# Tuning a nanobody against a SnoaL-like protein

The target is a SnoaL-like domain-containing protein from Actinomycetota.

Target sequence: MTVTTESRESRNIEATKAIYAAVPAGDLDTALHHLDPDVRITYYGTEKIPYAGDYRGIDEAMTFFAKVGQAIEIVEMEPWKFIAQGDDLATWGRQRFRRLATGHEWESEFAHIITLRDGRWLHFRDFMNSALTLQAFS

Starting nanobody, numbered sequentially along the chain: QLQLVESGGGLVQAGGSMRLSCAASGFTSNYRMGWHRQAPGKQRELVAKIYSIGTAYDDSVKGRFTISRDNTKNTVYLQMNSLKVEDTAVYYCAAPVVENFKADDYWGQGTQVTVSS

Computed backbone of the complex, before any changes:
Amino acid sequence: MTVTTESRESRNIEATKAIYAAVPAGDLDTALHHLDPDVRITYYGTEKIPYAGDYRGIDEAMTFFAKVGQAIEIVEMEPWKFIAQGDDLATWGRQRFRRLATGHEWESEFAHIITLRDGRWLHFRDFMNSALTLQAFS
Amino acid sequence: QLQLVESGGGLVQAGGSMRLSCAASGFTSNYRMGWHRQAPGKQRELVAKIYSIGTAYDDSVKGRFTISRDNTKNTVYLQMNSLKVEDTAVYYCAAPVVENFKADDYWGQGTQVTVSS
Repeated sequence: MTVTTESRESRNIEATKAIYAAVPAGDLDTALHHLDPDVRITYYGTEKIPYAGDYRGIDEAMTFFAKVGQAIEIVEMEPWKFIAQGDDLATWGRQRFRRLATGHEWESEFAHIITLRDGRWLHFRDFMNSALTLQAFS
Repeated sequence: QLQLVESGGGLVQAGGSMRLSCAASGFTSNYRMGWHRQAPGKQRELVAKIYSIGTAYDDSVKGRFTISRDNTKNTVYLQMNSLKVEDTAVYYCAAPVVENFKADDYWGQGTQVTVSS
């Protein structure tokens, strides 16, 4: 091992921070680089949220990112805390969004439950305030 | 060190076409970029945005305007077809400056587009 002080948990946290730092810039290439080929993205909500759903594999993950980018802008992506054990990672914080069609902004706390494999996201579950998000799309 | 320079604006007849360019320096080619416009007495509004894997358009320009990007020149274009008098505005190029997980848009100086009837 070329870095004797770095743990798997620390590397998984750093990979996730890299994705979060890329999000407000709309730097989707950096985000995609950190996804496992068999990634699953789960975004909870009704069909009123155009990007809600369950996305499997890189092609569907790209569809998710495209739908997000057509609907909203994520202007802040502020993680507060990371708790990692092995390849499991829980993180929470807050985001600020703007709906592109209306200019409406809202803020939501999030909790992300992430499973990684080889330093890449294998399963990402996005828990956030669905009521505020549905209101933004009403 | 950061710079966005718009060009290509001018006077055009309704129904005509025009291509705007935005040369960027100091921005990573992976970043989203966009065009906004501001008509006299109105707020600046989104026209189009481009990401590495997709684009987004305001409903008023869908089917008439196309955003594209040449990463080798770090330049973003807005092709505007079937222009209407209502498209008259100053057009601004924008790109994000990101610090501490927050993005603020950096704006160019703008280029005037005037559509005559």

All structures and effects described here come from computational prediction, and real binding may differ.

## Candidate 1

Changing the nanobody's Asn30 to Ile and Phe101 to Tyr is predicted to be very harmful. In the starting design, Asn30 in the CDR1 loop touches target Asp27, while Phe101 in CDR3 lies against target Tyr20, Ala21, Met77 and Pro79. The candidate cannot be placed reliably on the target, and neither change can be blamed individually.

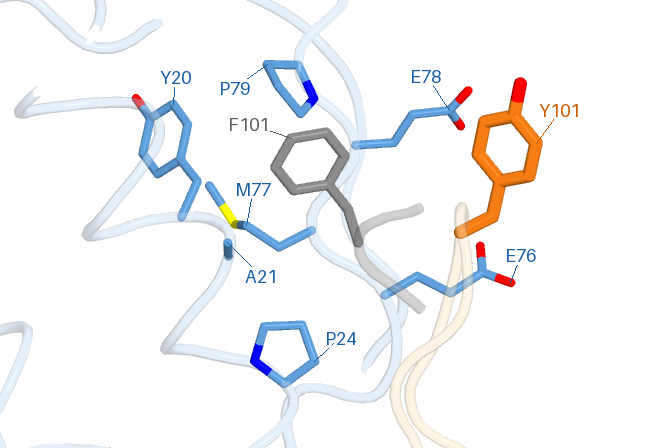
Phe101 to Tyr, overlaid on the earlier pose, with the old side chain gray, the new one orange and target residues including Tyr20, Met77 and Pro79 blue. Only one of the repeated predictions is pictured each time, with dashes for its possible hydrogen bonds; the text follows the consensus of the predictions, so the two can differ.

## Candidate 2

With Arg32 to Asn, predicted affinity falls steeply from the starting design. This CDR1 arginine forms a salt bridge with target Glu73 and hydrogen bonds to the target backbone at Pro24 and Ala25. No dependable binding pose remains, probably because short, neutral asparagine cannot span those sites or pair with the charge.

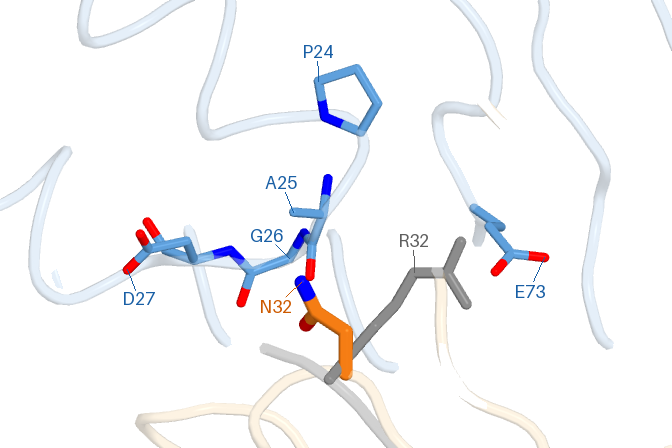
Arg32 to Asn, overlaid on the earlier pose beside target Pro24, Ala25 and Glu73.

## Candidate 3

Ala56 to Val, Pro96 to Leu and Phe101 to Tyr together are predicted to impair binding severely. Ala56 in CDR2 originally meets target Gln70, and Pro96 in CDR3 meets target Ala25. Larger side chains may crowd these spots, but the new arrangement is uncertain and the three effects cannot be separated.

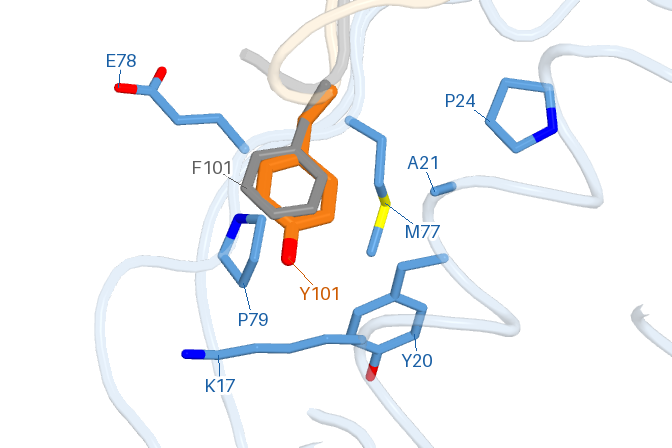
Phe101 to Tyr near target Tyr20, Ala21, Met77 and Pro79.

## Candidate 4

The single change Val98 to Met is predicted to be very harmful, so the starting design remains the running best. Val98 in CDR3 rests against target Ala25. Methionine is also hydrophobic, yet it gives no convincing complex, which suggests that valine's compact shape matters here.

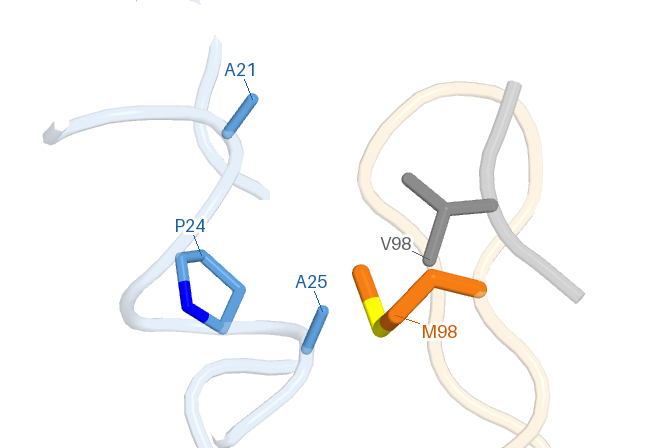
Val98 to Met beside target Ala21, Pro24 and Ala25.

## Candidate 5

Lys49 to Gln and Tyr51 to Phe, both in CDR2, are predicted to improve binding, and this candidate becomes the running best. Gln49 replaces the salt bridge to target Glu73 with a hydrogen bond and close contact. Phe51 keeps the ring against target Leu28 and Gly69. Elsewhere, binder Arg32 now sits near the similarly charged target Arg98.

Removing the hydroxyl may suit the nonpolar surface around target Leu28, although the gain can only be assigned to the pair.

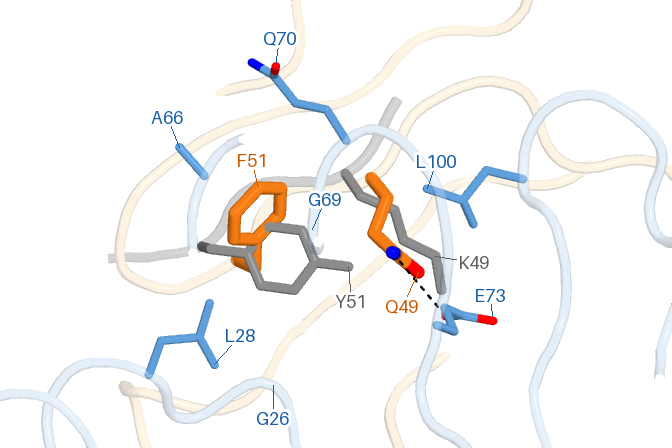
Tyr51 to Phe and Lys49 to Gln, with target Leu28, Gly69 and Glu73.

## Candidate 6

Combining Phe51 to Val, Thr55 to Gln and Val98 to Leu sends predicted affinity far below the running best. Beforehand, Phe51 contacts target Leu28 and Gly69, Thr55 grazes target Gln70, and Val98 meets target Ala25. Valine may be too short to replace the ring, or leucine too large at 98, but there is no trustworthy pose to check.

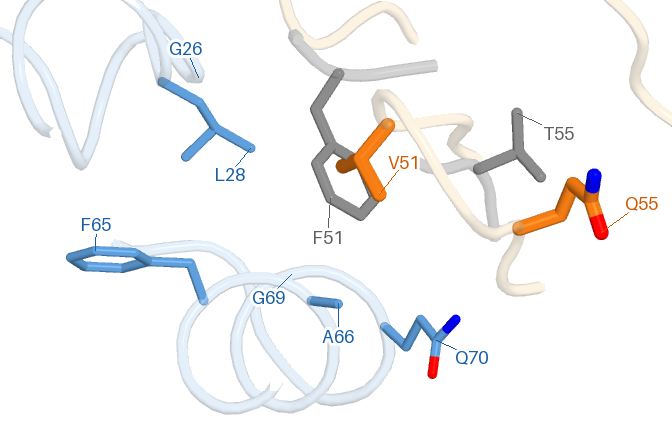
Phe51 to Val and Thr55 to Gln near target Leu28, Gly69 and Gln70.

## Candidate 7

Phe51 to Gly, Ala56 to Thr and Asp105 to Lys are predicted to be strongly harmful. In the running best, Ala56 only brushes target Gly69, Gln70 and Leu100, and Asp105 in CDR3 hardly reaches target Arg98. The candidate's placement is unresolved. Losing the ring against target Leu28 is a plausible cause, though lysine might also repel that arginine.

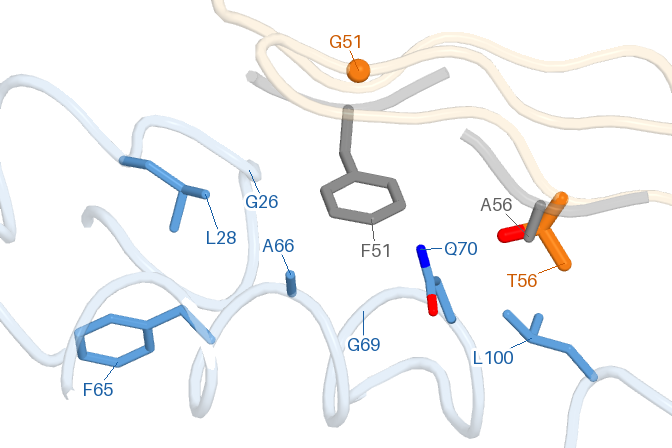
Phe51 to Gly and Ala56 to Thr, with target Leu28, Gly69, Gln70 and Leu100.

## Candidate 8

After Tyr31 to Asn and Ile53 to Gly, predicted affinity falls sharply. Tyr31 in CDR1 touches target Ala25, while Ile53 in CDR2 sits against target Leu28, Leu32 and Phe65. Glycine has no side chain to cover that hydrophobic patch, which could explain why no reliable complex emerges, but this pair does not isolate it.

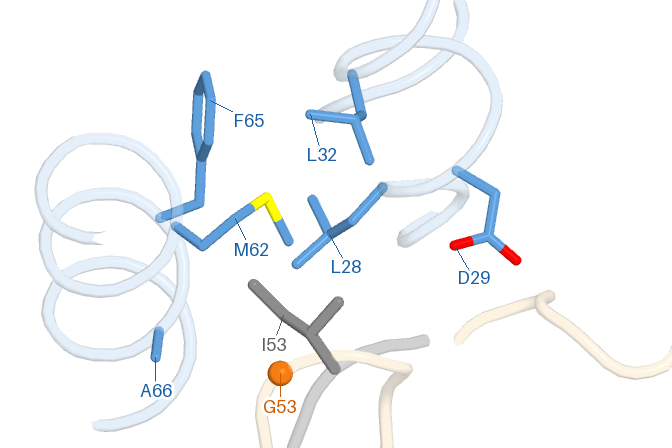
Ile53 to Gly beside target Leu28, Leu32, Met62 and Phe65.

## Candidate 9

On its own, Ser52 to His is predicted to impair binding greatly. This CDR2 serine hydrogen bonds to the target backbone at Gly26, Leu28 and Asp29. A small hydroxyl can tuck close to a main chain where a histidine ring probably cannot, though histidine's own contacts remain uncertain.

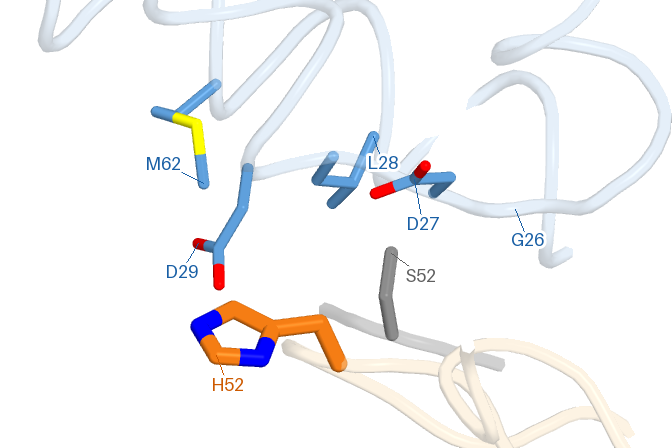
Ser52 to His next to target Gly26, Asp27, Leu28 and Asp29.

## Candidate 10

Phe101 to Tyr, now alone, is predicted to be helpful and joins the running best. Tyrosine keeps the contacts with target Tyr20, Ala21, Met77 and Pro79, along with the main-chain hydrogen bond to Met77. It also reaches target Glu78, and binder Phe51 gains contact with target Gln70.

The hydroxyl seems to extend the ring toward a polar edge without disturbing its fit. This points to the accompanying changes as the likely trouble in candidates 1 and 3.

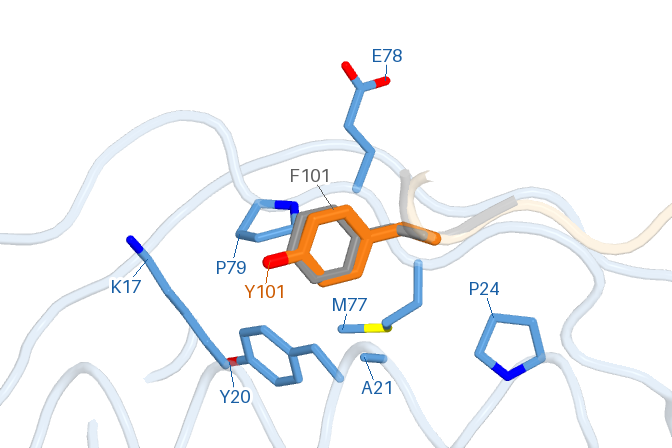
Phe101 to Tyr among target Tyr20, Ala21, Met77, Glu78 and Pro79.

## Candidate 11

Asn30 to Tyr with Ser52 to Met brings a large fall in predicted affinity. In the running best, Asn30 hydrogen bonds to target Asp27, and Ser52 to the backbone of target Leu28 and Asp29. Both replacements add bulk, and methionine lacks serine's hydroxyl. Either factor might explain why the nanobody finds no clear position.

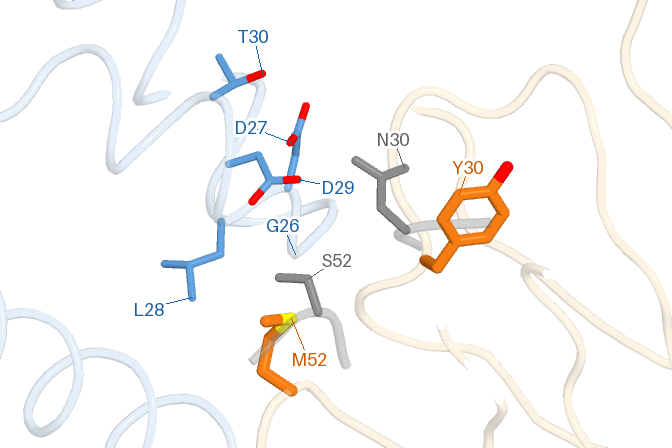
Ser52 to Met and Asn30 to Tyr, with target Asp27, Leu28 and Asp29.

## Candidate 12

Ser52 to Gln and Ile53 to Phe are predicted to be very harmful. Gln52 keeps the hydrogen bonds to the backbone of target Leu28 and Asp29 and bonds further with Asp29. Phe53 retains target Leu28, Phe65 and Ala66 while adding Leu32 and Met62.

These richer contacts do not explain the drop. However, binder Phe51 loses touch with target Leu28, hinting that the larger side chains shift how CDR2 sits.

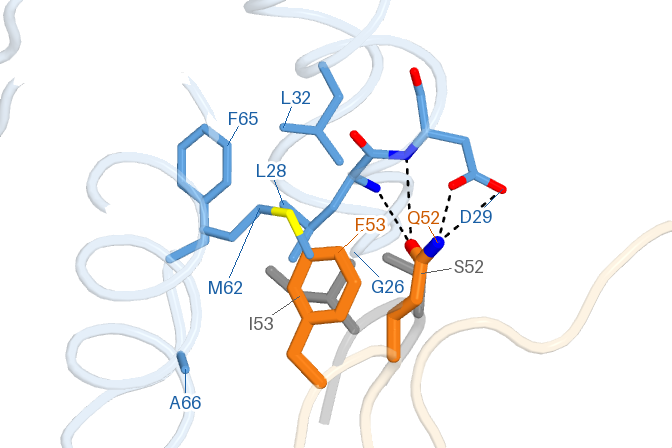
Ile53 to Phe and Ser52 to Gln beside target Leu28, Asp29, Met62 and Phe65.

## Candidate 13

Arg32 to Trp, Phe51 to Tyr and Val98 to Ile are predicted to impair binding severely. Tryptophan cannot reproduce the salt bridge to target Glu73, tyrosine returns a hydroxyl to the ring by target Leu28, and isoleucine adds bulk near target Pro24 and Ala25. The resulting pose is unreliable, but candidate 2 suggests that losing the arginine could be enough.

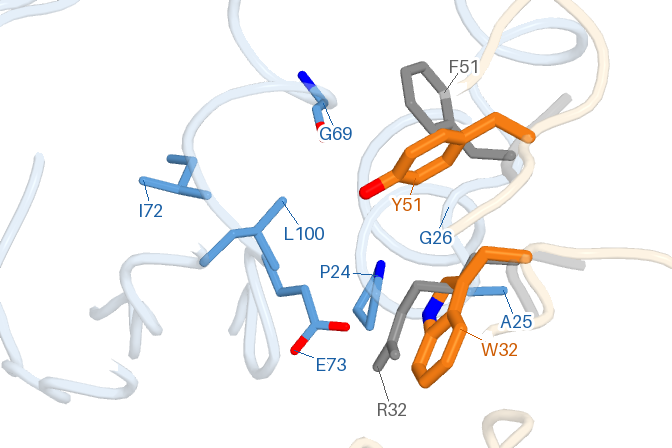
Phe51 to Tyr and Arg32 to Trp, overlaid on the earlier pose near target Pro24, Gly69 and Glu73.

## Candidate 14

With Tyr31 to Asn, Ala56 to Val and Pro96 to Asn, predicted affinity falls a long way. Tyr31 and Pro96 normally lie against target Ala25, and Ala56 against target Gln70. The new contacts cannot be established. As in candidate 3, losing proline may loosen CDR3, or valine may crowd position 56.

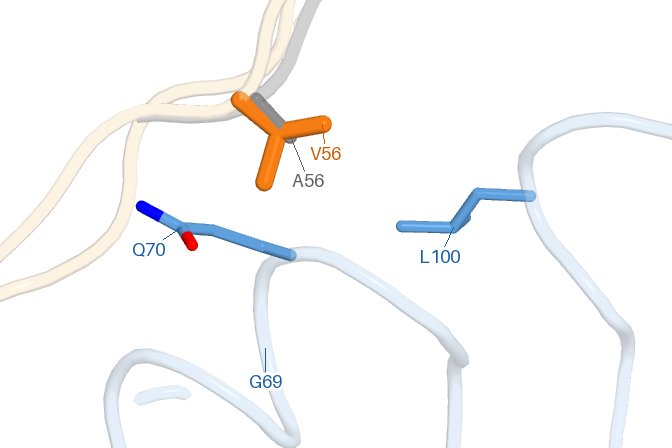
Ala56 to Val near target Gly69, Gln70 and Leu100.

## Candidate 15

Asn30 to Gly, Tyr31 to Asn and Gln49 to Lys are predicted to improve binding, and all three enter the running best. Gly30 gives up the hydrogen bond to target Asp27 and only skims Gly26, while Asn31 maintains contact with target Ala25. Lys49 restores the salt bridge to target Glu73 and hydrogen bonds to the target backbone at Gly69 and Ile72.

Lysine's charged tip suits both a carboxylate and backbone carbonyls, so it may drive the gain, though the CDR1 changes could contribute too.

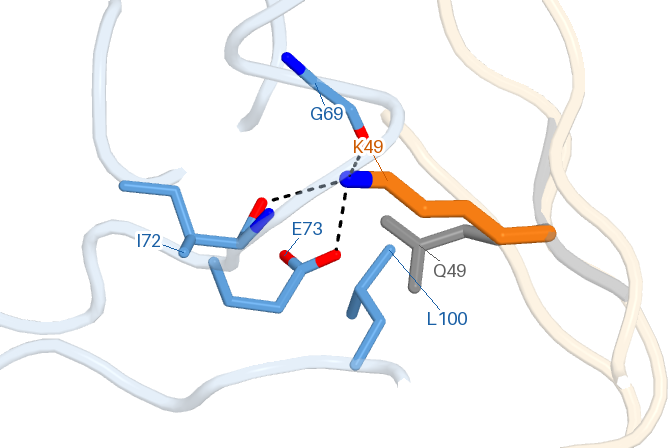
Gln49 to Lys with target Gly69, Ile72 and Glu73.

## Candidate 16

Ser52 to Gly, Thr55 to Val and Tyr101 to Trp are predicted to be strongly harmful. Gly52 loses the hydrogen bonds to target Gly26 and Leu28. Val55 preserves its backbone hydrogen bond to target Gln70, and Trp101 keeps tyrosine's contacts while reaching target Lys17.

Meanwhile, binder Asn31 parts from target Ala25, and binder Ile53 from target Leu28 and Phe65. Removing the serine anchor or enlarging the ring may tilt the nanobody away.

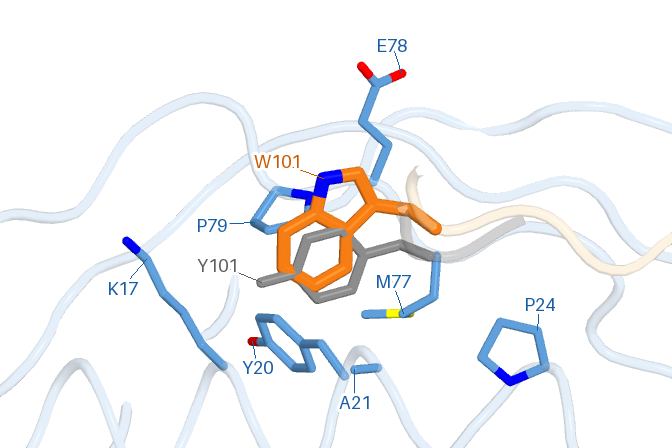
Tyr101 to Trp among target Lys17, Tyr20, Met77 and Pro79.

## Candidate 17

Arg32 to Ile, Ser52 to Gly and Thr55 to Asn make predicted affinity fall steeply, leaving the running best unchanged. The first two changes remove side chains that engage target Glu73 and the target backbone at Pro24, Gly26 and Leu28, which probably explains the lack of a credible pose. Whether position 55 still bonds to target Gln70 is unknown.

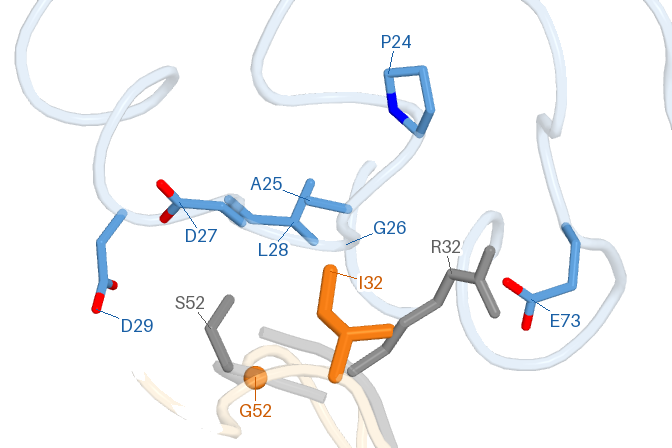
Arg32 to Ile and Ser52 to Gly, overlaid on the earlier pose by target Pro24, Gly26, Leu28 and Glu73.

## The resulting design

Candidate 15 is the best overall, with predicted binding far better than the starting design's. Its net changes are Asn30 to Gly, Tyr31 to Asn, Tyr51 to Phe and Phe101 to Tyr.

Final sequence: QLQLVESGGGLVQAGGSMRLSCAASGFTSGNRMGWHRQAPGKQRELVAKIFSIGTAYDDSVKGRFTISRDNTKNTVYLQMNSLKVEDTAVYYCAAPVVENYKADDYWGQGTQVTVSS

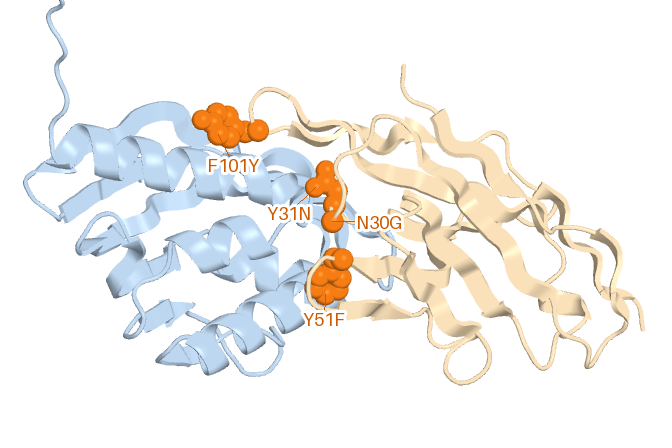
The whole final complex, with the target pale blue, the binder pale orange and side chains that differ from the start as orange spheres.

## What this target wants from a binder

The predictions favor long, positive side chains beside target Glu73. Binder Arg32 has the clearest support, linking that charge to the target backbone at Pro24 and Ala25. Lys49 joins it, although glutamine is also accommodated there. At binder position 52, they favor a small hydrogen-bonding serine against the target backbone around Gly26 and Leu28.

Hydrophobic contacts carry much of the remaining modelled interface. Binder Phe51 and Ile53 supply a ring and a branched side chain around target Leu28, Phe65 and Ala66. Binder Tyr101 covers target Tyr20, Met77 and Pro79, and is preferred over phenylalanine. Compact Pro96 and Val98 meet target Ala25, while the main chain at Tyr101 and Ala103 hydrogen bonds to target Met77 and Val75.

The predictions argue most directly against losing Arg32 or enlarging Ser52 or Val98. Shrinking positions 51 or 53, enlarging 53 or 56, and replacing Pro96 also look unfavorable, though only combined changes support this. Added bulk is a poor predicted trade when its new contacts cost neighboring residues theirs.